A binder at this site on the antibiotic biosynthesis monooxygenase of an Acidobacteriota bacterium faces a mixed chemical problem. Helices, strands and loops meet in a surface where acidic, basic and nonpolar side chains lie close together, and covering the nonpolar ones means taking water from their polar neighbors.

The target sequence is MFIVLYRWRVNSNLEQQFIENWLARTTYFLEKYDSLGSRLHRGSDGIWYSYAQWKSAEQREEAFESELNKISEARQKMQEAIEESLPEIQLETVSDFLILP

The starting binder is a nanobody: QVQLVESGGGSVQAGGSLRLSCAASGSLSSIHGLGWFRQAPGKEREGVAALNTYFGSTYYANSVKGRFTVSLDNAKNTVYLQMNSLKPEDTALYYCAASRSWSKDGSFLSRADYWGQGTQVTVSA

Predicted complex (target, then binder):
């Protein structure tokens, strides 16, 4: 599993707009490129985190190259809410003991 | 690893135009911003123009808005800076830069992770 942890500072007045358009963008990547989904978190440090899962780094690279510099309403509205994008953290799953409720 | 190779600098009369090119190669999926810095003699470096590679938005410094245009050729992974209506105060060493971060005010350019070698632009009165 290849994981990307995105980190954003979000304008507090536009949080609902951010969430809605994050979902629209995440759904687009799931449907078009068969990503393994994502989870959005509000961090206690004031940073928003998105844990995105892919089958491989190569799958993700191809999807992003195909989408480079494309414009859509969801992308524009999500970007309007973002004050800063911090460097992403890339993770490789080494062991998995996640218990689903 | 990201490598940036610049071209297109030169000398031009005030009111003229130049187009700078920056070919980017390597692992680009983690790059959030591609763009241009400049540094005039005796001054600090300043961000000029950039593209957000994830969302497609652009940043322009106020001093260049309406005169400069940044664009990306996806097929060649090349970012361009079209500079029109050049003024003597645009004289500087222009750098291509790539950043793993982005911010609306352009401050991410001062913290860019990868840099080109720079190309000189000289504008005569």
């Amino acid at each position: 599993m290849f994981i990307v942890l995105y980190r954003w500072r979000v304008n507090s007045n536009l949080e609902q707009q951010f969430i809605e358009n994050w979902l629209a963008r995440t759904t687009y990547f799931l449907e078009k490129y068969d990503s393994l989904g994502s989870r959005l978190h509000r961090g206690s440090d004031g940073i928003w985190y998105s844990y995105a899962q892919w089958k491989s780094a190569e799958q993700r690279e191809e999807a992003f190259e195909s989408e480079l510099n494309k414009i859509s309403e969801a992308r524009q509205k999500m970007q309007e809410a973002i004050e800063e994008s911090l460097p992403e953290i890339q993770l490789e799953t080494v062991s998995d003991f996640l218990i689903l409720p | 690893q990201v490598q940036l190779v610049e071209s297109g600098g030169g000398s031009v009369q005030a009111g003229g135009s130049l187009r700078l090119s920056c070919a980017a190669s390597g692992s680009l999926s983690s790059i959030h911003g591609l763009g241009w810095f400049r540094q005039a003699p005796g001054k600090e470096r300043e961000g000029v123009a950039a593209l957000n590679t994830y969302f497609g938005s652009t940043y322009y410094a106020n001093s260049v808005k309406g005169r400069f245009t940044v664009s990306l050729d996806n097929a060649k992974n090349t970012v361009y800076l079209q500079m029109n209506s050049l003024k003597p105060e645009d004289t500087a060493l222009y750098y291509c830069a790539a950043s793993r971060s982005w911010s609306k005010d352009g401050s991410f350019l001062s913290r860019a992770d990868y840099w080109g070698q720079g190309t000189q632009v000289t504008v005569s009165a």

All structures and binding outcomes here come from prediction, and none has been measured. Numbering is sequential along each chain and follows no antibody scheme.

The first candidate makes the substitution L28Y in CDR1, where the binder's leucine only grazes target Glu61. The prediction is essentially unchanged, and leucine stays. Tyr28 hydrogen bonds to Glu61 through its backbone, while binder Arg100 loses a hydrogen bond to the backbone of target Glu88. The ring itself appears to add little.

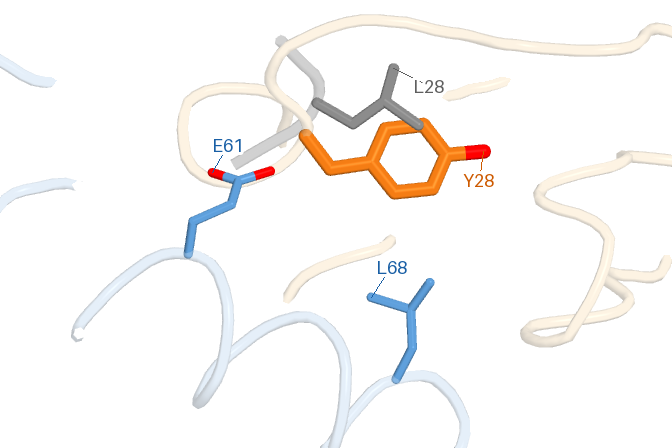
The L28Y substitution beside target Glu61 and Leu68, with the old side chain gray, the new one orange and the target's residues blue. Only one of the repeated predictions is pictured each time, with dashes for its possible hydrogen bonds; a bond that most other predictions lack is treated as absent in the text.

In CDR3, S101T adds a methyl group to a serine that rests against target Leu86 and Pro87. This candidate is predicted to bind far worse. No reliable complex emerges, so there are no contacts to explain the result, though the space may be too tight for anything larger than serine.

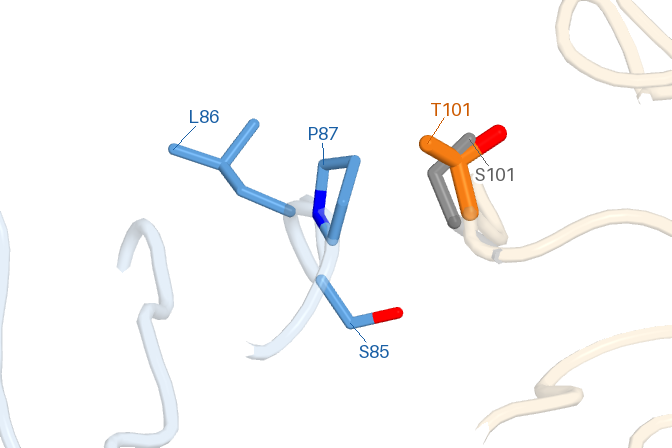
S101T with target Ser85, Leu86 and Pro87.

S103G removes a CDR3 side chain that lies against target Glu84. The calculation strongly disfavors it and cannot place the binder with confidence. Losing that contact may matter, as may the extra freedom glycine gives the loop.

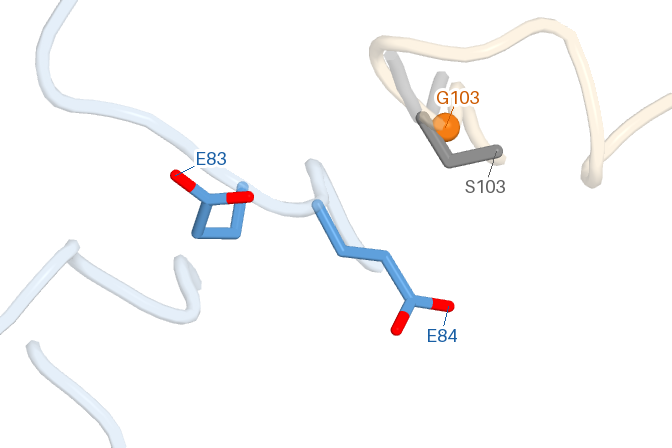
S103G beside target Glu83 and Glu84.

K104F replaces a CDR3 lysine that forms a salt bridge and a backbone pairing with target Glu83, and that touches target Glu80 and hydrogen bonds to its backbone. The substitution is expected to hurt greatly. The binding geometry becomes uncertain, plausibly because a phenyl ring offers this acidic patch neither a charge nor a hydrogen bond donor.

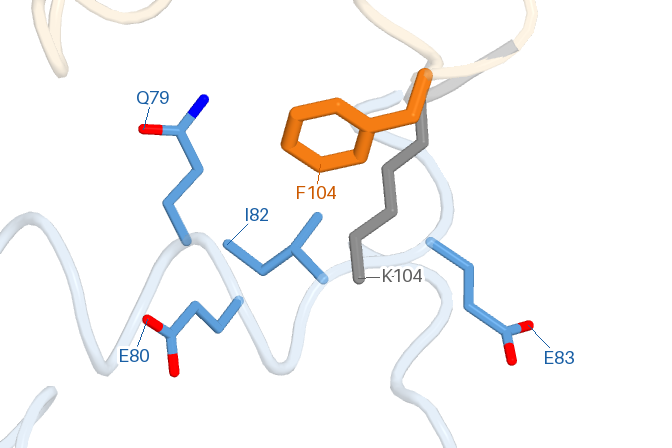
K104F among target Gln79, Glu80, Ile82 and Glu83.

F55D puts a carboxylate in place of a CDR2 ring that contacts target Arg25, Arg75, Met78, Gln79 and Ile82. The candidate comes out about level in the prediction and is not carried forward. Asp55 keeps only the Gln79 contact, but binder Tyr54 picks up contacts with Arg75 and Gln79, which may compensate.

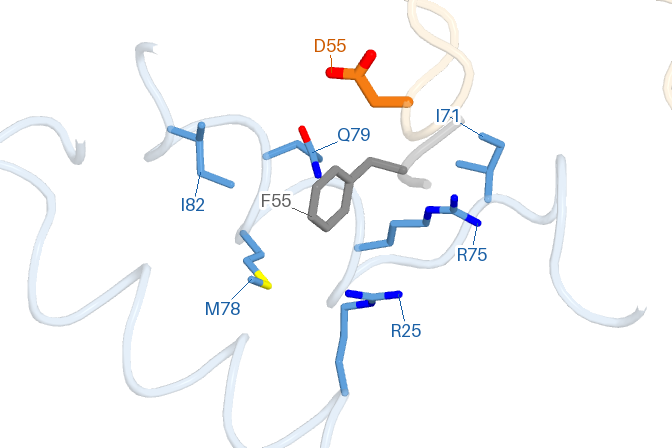
F55D with target Arg25, Arg75, Met78, Gln79 and Ile82.

W102F shrinks a CDR3 residue that pairs, backbone to backbone, with target Ser85. It is predicted to bind worse. The pairing survives and Ser85 gains hydrogen bonds, but binder Phe55 leaves target Arg25 and binder Arg100 loses its bond to target Glu88. The larger indole may help position the loop.

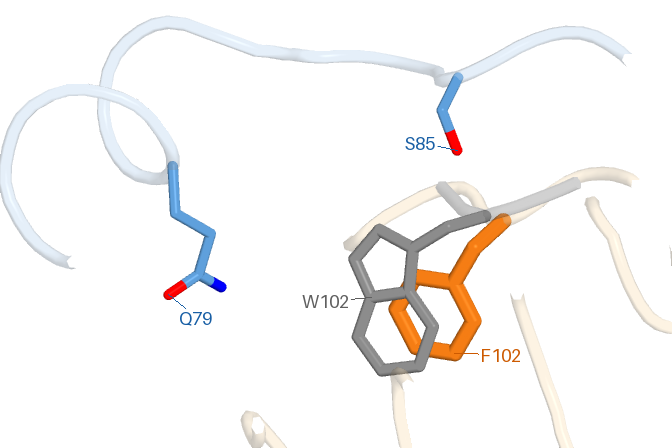
W102F near target Gln79 and Ser85.

In CDR1, S30R lengthens a serine that touches target Glu88. The calculation favors this candidate, which becomes the best design so far. Arg30 lies against both Glu88 and target Gln90, although binder Ser29 and Arg100 give up hydrogen bonds. A larger side chain may cover this stretch of strand more fully.

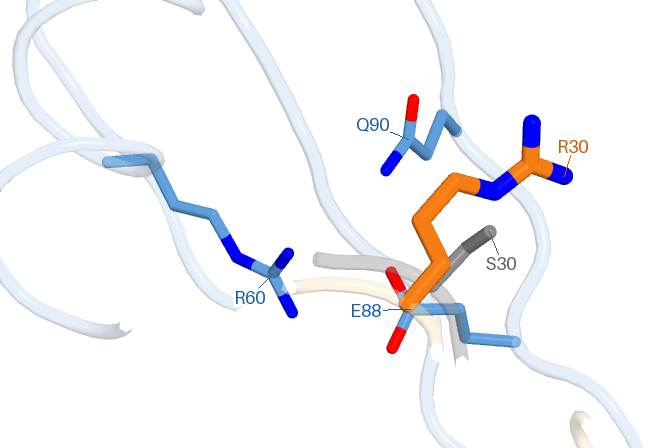
S30R with target Arg60, Glu88 and Gln90.

R30Y then exchanges that arginine, with its contacts to target Glu88 and Gln90, for a neutral aromatic residue. It is predicted to bind better still, and tyrosine is carried forward. Tyr30 touches only Glu88, and binder Ser29 regains its hydrogen bond to target Arg60. Positive charge thus seems unnecessary here, and the ring may supply bulk while disturbing its neighbor less.

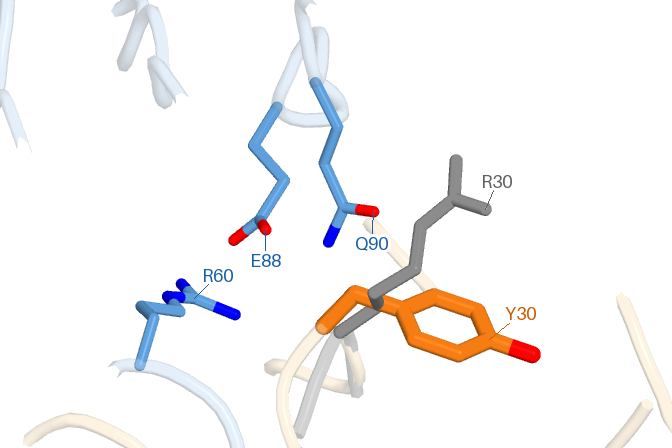
R30Y with target Arg60, Glu88 and Gln90.

G56R introduces a long side chain where a CDR2 glycine skims the target loop at Asn69, Lys70 and Ile71. The candidate comes out far behind in the prediction. Arg56 hydrogen bonds to Asn69, but binder Ser27 and Ser29 lose hydrogen bonds to target Glu61 and Arg60, respectively. Making room for a side chain may shift the whole binder.

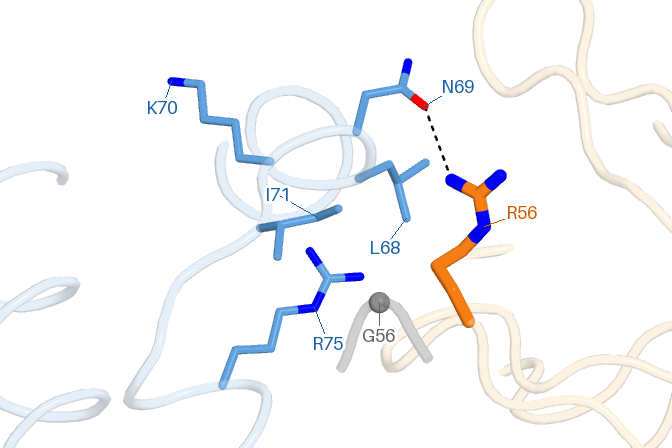
G56R beside target Leu68, Asn69, Lys70, Ile71 and Arg75.

T53W enlarges a CDR2 threonine that touches target Leu68 and, in the best design so far, pairs with the backbone of target Asn69. The substitution is expected to hurt. Trp53 retains Leu68 but loses the pairing, while binder Tyr54 and Phe55 part from target Tyr6 and Met78, respectively. The bulky ring probably displaces the loop.

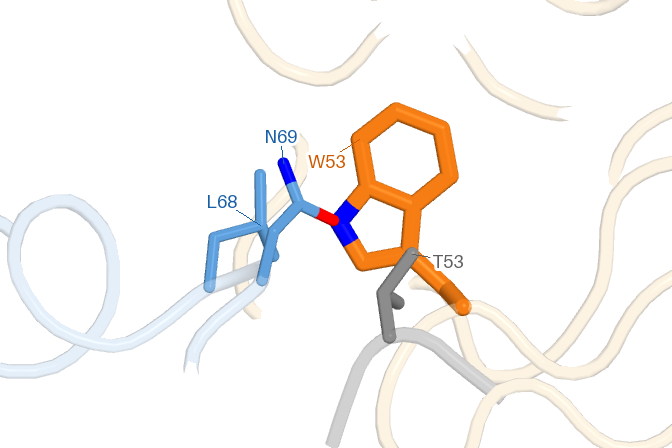
T53W beside target Leu68 and Asn69.

R100W alters a CDR3 arginine that lies on target Pro87 and hydrogen bonds to the backbone of target Glu88. Much worse binding is predicted, with no trustworthy arrangement of the two proteins. A rigid indole may be unable to reproduce arginine's flexible polar reach.

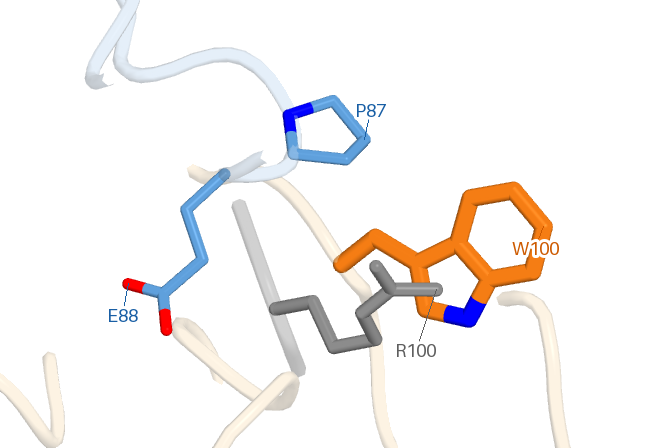
R100W with target Pro87 and Glu88.

Y54F removes the hydroxyl from a CDR2 tyrosine that sits against target Tyr6, Arg25 and Phe64 and hydrogen bonds to Tyr6. This candidate comes out ahead in the prediction and becomes the best design so far. Phe54 gives up that bond but keeps the ring contacts and a backbone hydrogen bond to Arg25. In these partly aromatic surroundings, the hydroxyl may cost more to strip of water than its bond repays.

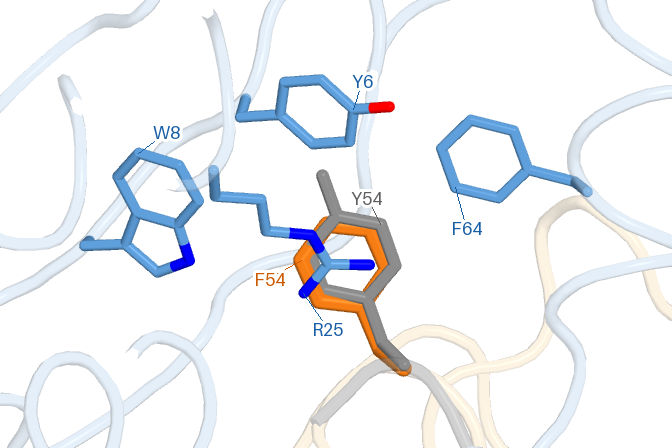
Y54F among target Tyr6, Trp8, Arg25 and Phe64.

N52Q adds a methylene group to a CDR2 asparagine that now only brushes target Asn69 and Gln79. It is heavily disfavored by the calculation. Gln52 still makes little contact with Gln79, and binder Phe54 loses its hold on target Tyr6 and Arg25. The shorter amide may serve mainly to keep that ring in position.

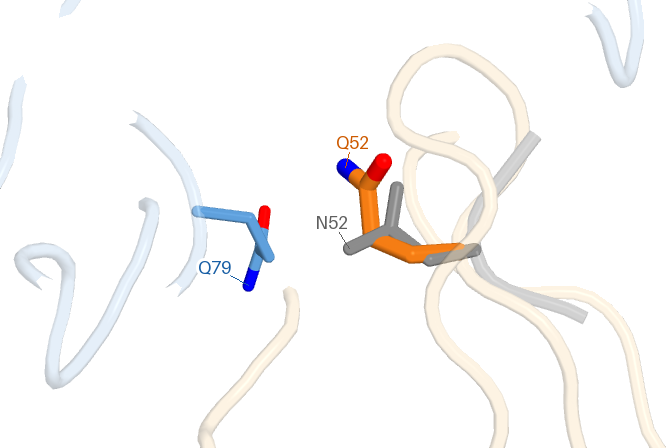
N52Q near target Gln79.

S27R replaces a CDR1 serine that hydrogen bonds to target Glu61. The candidate is predicted to bind far worse. Despite its complementary charge, Arg27 forms no salt bridge and scarcely meets Glu61 or target Gln90, while binder Phe54 separates from target Arg25. A short donor seems to fit this geometry better.

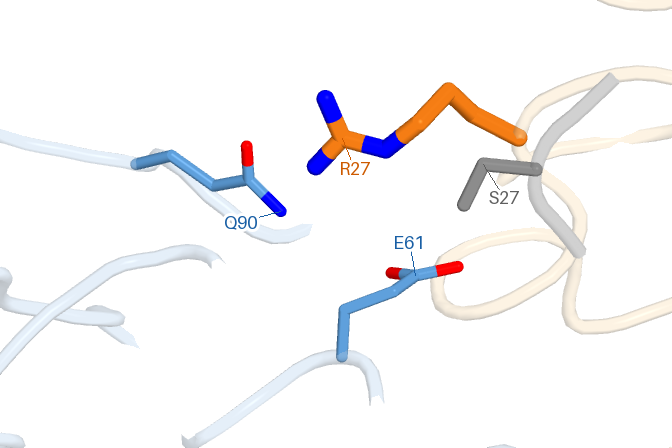
S27R with target Glu61 and Gln90.

S101F places an aromatic ring where the CDR3 serine meets target Leu86 and Pro87. It falls far behind in the prediction. As with threonine, no dependable complex is found, consistent with a position that has little spare room.

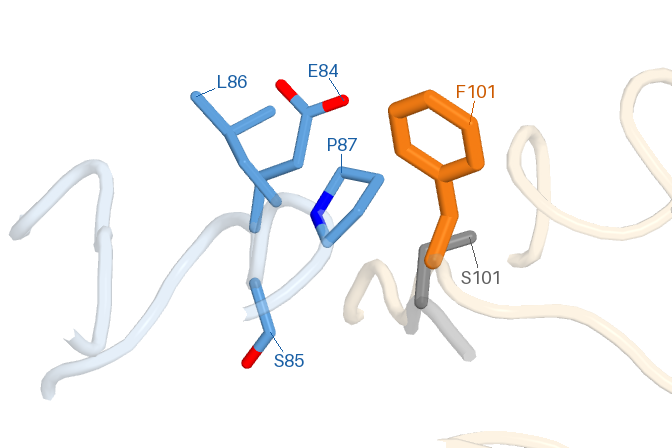
S101F beside target Glu84, Ser85, Leu86 and Pro87.

L51I moves the branch point of a CDR2 leucine in marginal contact with target Asn69. The change is expected to hurt badly. Ile51 makes no persistent target contact, binder Ser27 and Ser29 lose their hydrogen bonds to target Glu61, and binder Leu28 leaves target Leu68. These distant losses suggest that leucine supports the nanobody's own shape.

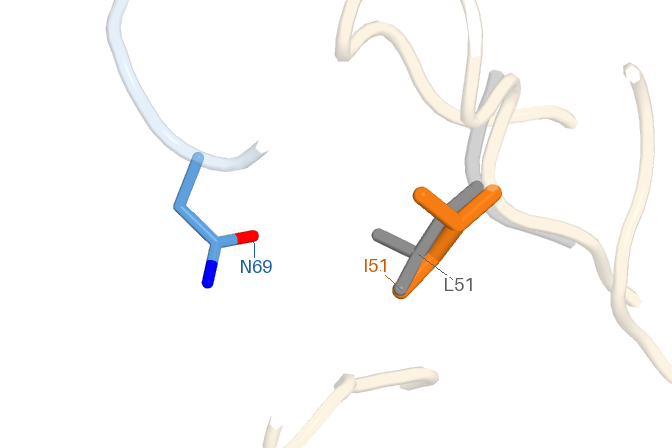
L51I near target Asn69.

L51Q gives the same position, at the edge of target Asn69, a polar amide. The calculation disfavors it. Gln51 also lacks a lasting contact, and the same CDR1 interactions disappear, although binder Ser29 finds target Gln90. Leucine's particular shape again seems to matter indirectly.

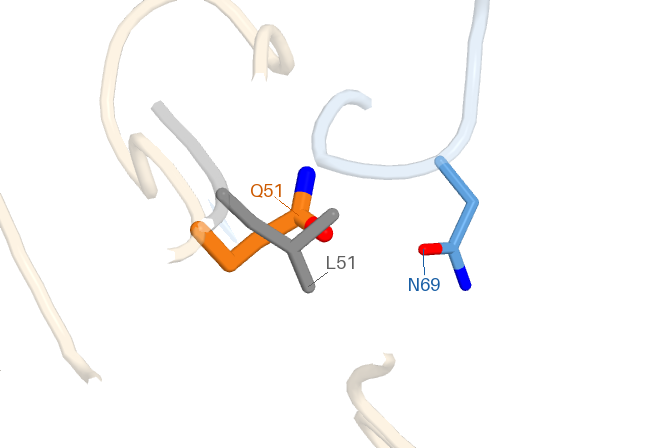
L51Q near target Asn69.

G56H sets an imidazole where the CDR2 glycine passes close to target Asn69, Lys70 and Ile71. This candidate is predicted to bind much worse. His56 touches target Leu68 and Asn69 and hydrogen bonds to the Leu68 backbone, but binder Thr53 loses its Leu68 contact and its pairing with Asn69. Like arginine, histidine appears to gain contacts at the expense of existing ones.

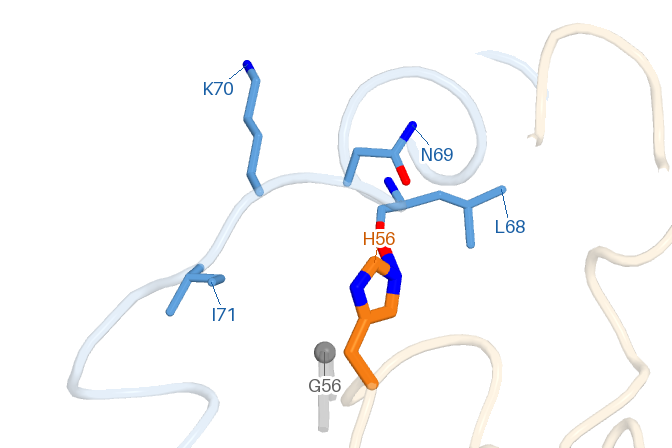
G56H beside target Leu68, Asn69, Lys70 and Ile71.

The best design overall carries S30Y, reached by way of arginine, and Y54F. It is predicted to bind far better than the starting nanobody, and its interface is modelled with confidence.

Its sequence is QVQLVESGGGSVQAGGSLRLSCAASGSLSYIHGLGWFRQAPGKEREGVAALNTFFGSTYYANSVKGRFTVSLDNAKNTVYLQMNSLKPEDTALYYCAASRSWSKDGSFLSRADYWGQGTQVTVSA

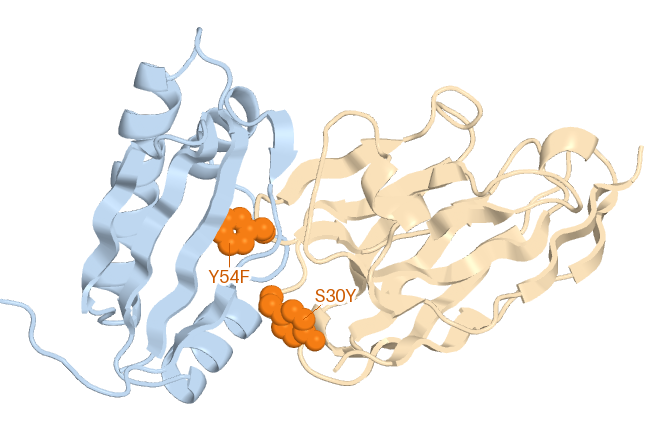
The whole final complex, with the target pale blue, the binder pale orange and the side chains introduced by S30Y and Y54F as orange spheres.

The predictions favor a binder with aromatic rings at two places: Tyr30 over target Glu88, and Phe54, without a hydroxyl, against target Tyr6, Arg25 and Phe64. Binder Phe55 covers the target helix around Met78, although aspartate does about as well there. Around the rings lies a polar network, in which binder Ser27 and Ser29 bond to target Glu61 and binder Thr53 pairs with the backbone of target Asn69. In CDR3, Arg100 and Trp102 engage the target backbone at Glu88 and Ser85, respectively, and Lys104 meets the charge of target Glu83.

The calculation disfavors aromatic replacements for binder Arg100 or Lys104, a smaller ring at 102 and glycine at 103. It also argues against enlarging binder Ser27, Asn52, Thr53, Gly56 or Ser101, or reshaping Leu51. Several of these residues hardly touch the target, yet they seem to let their neighbors sit where they can.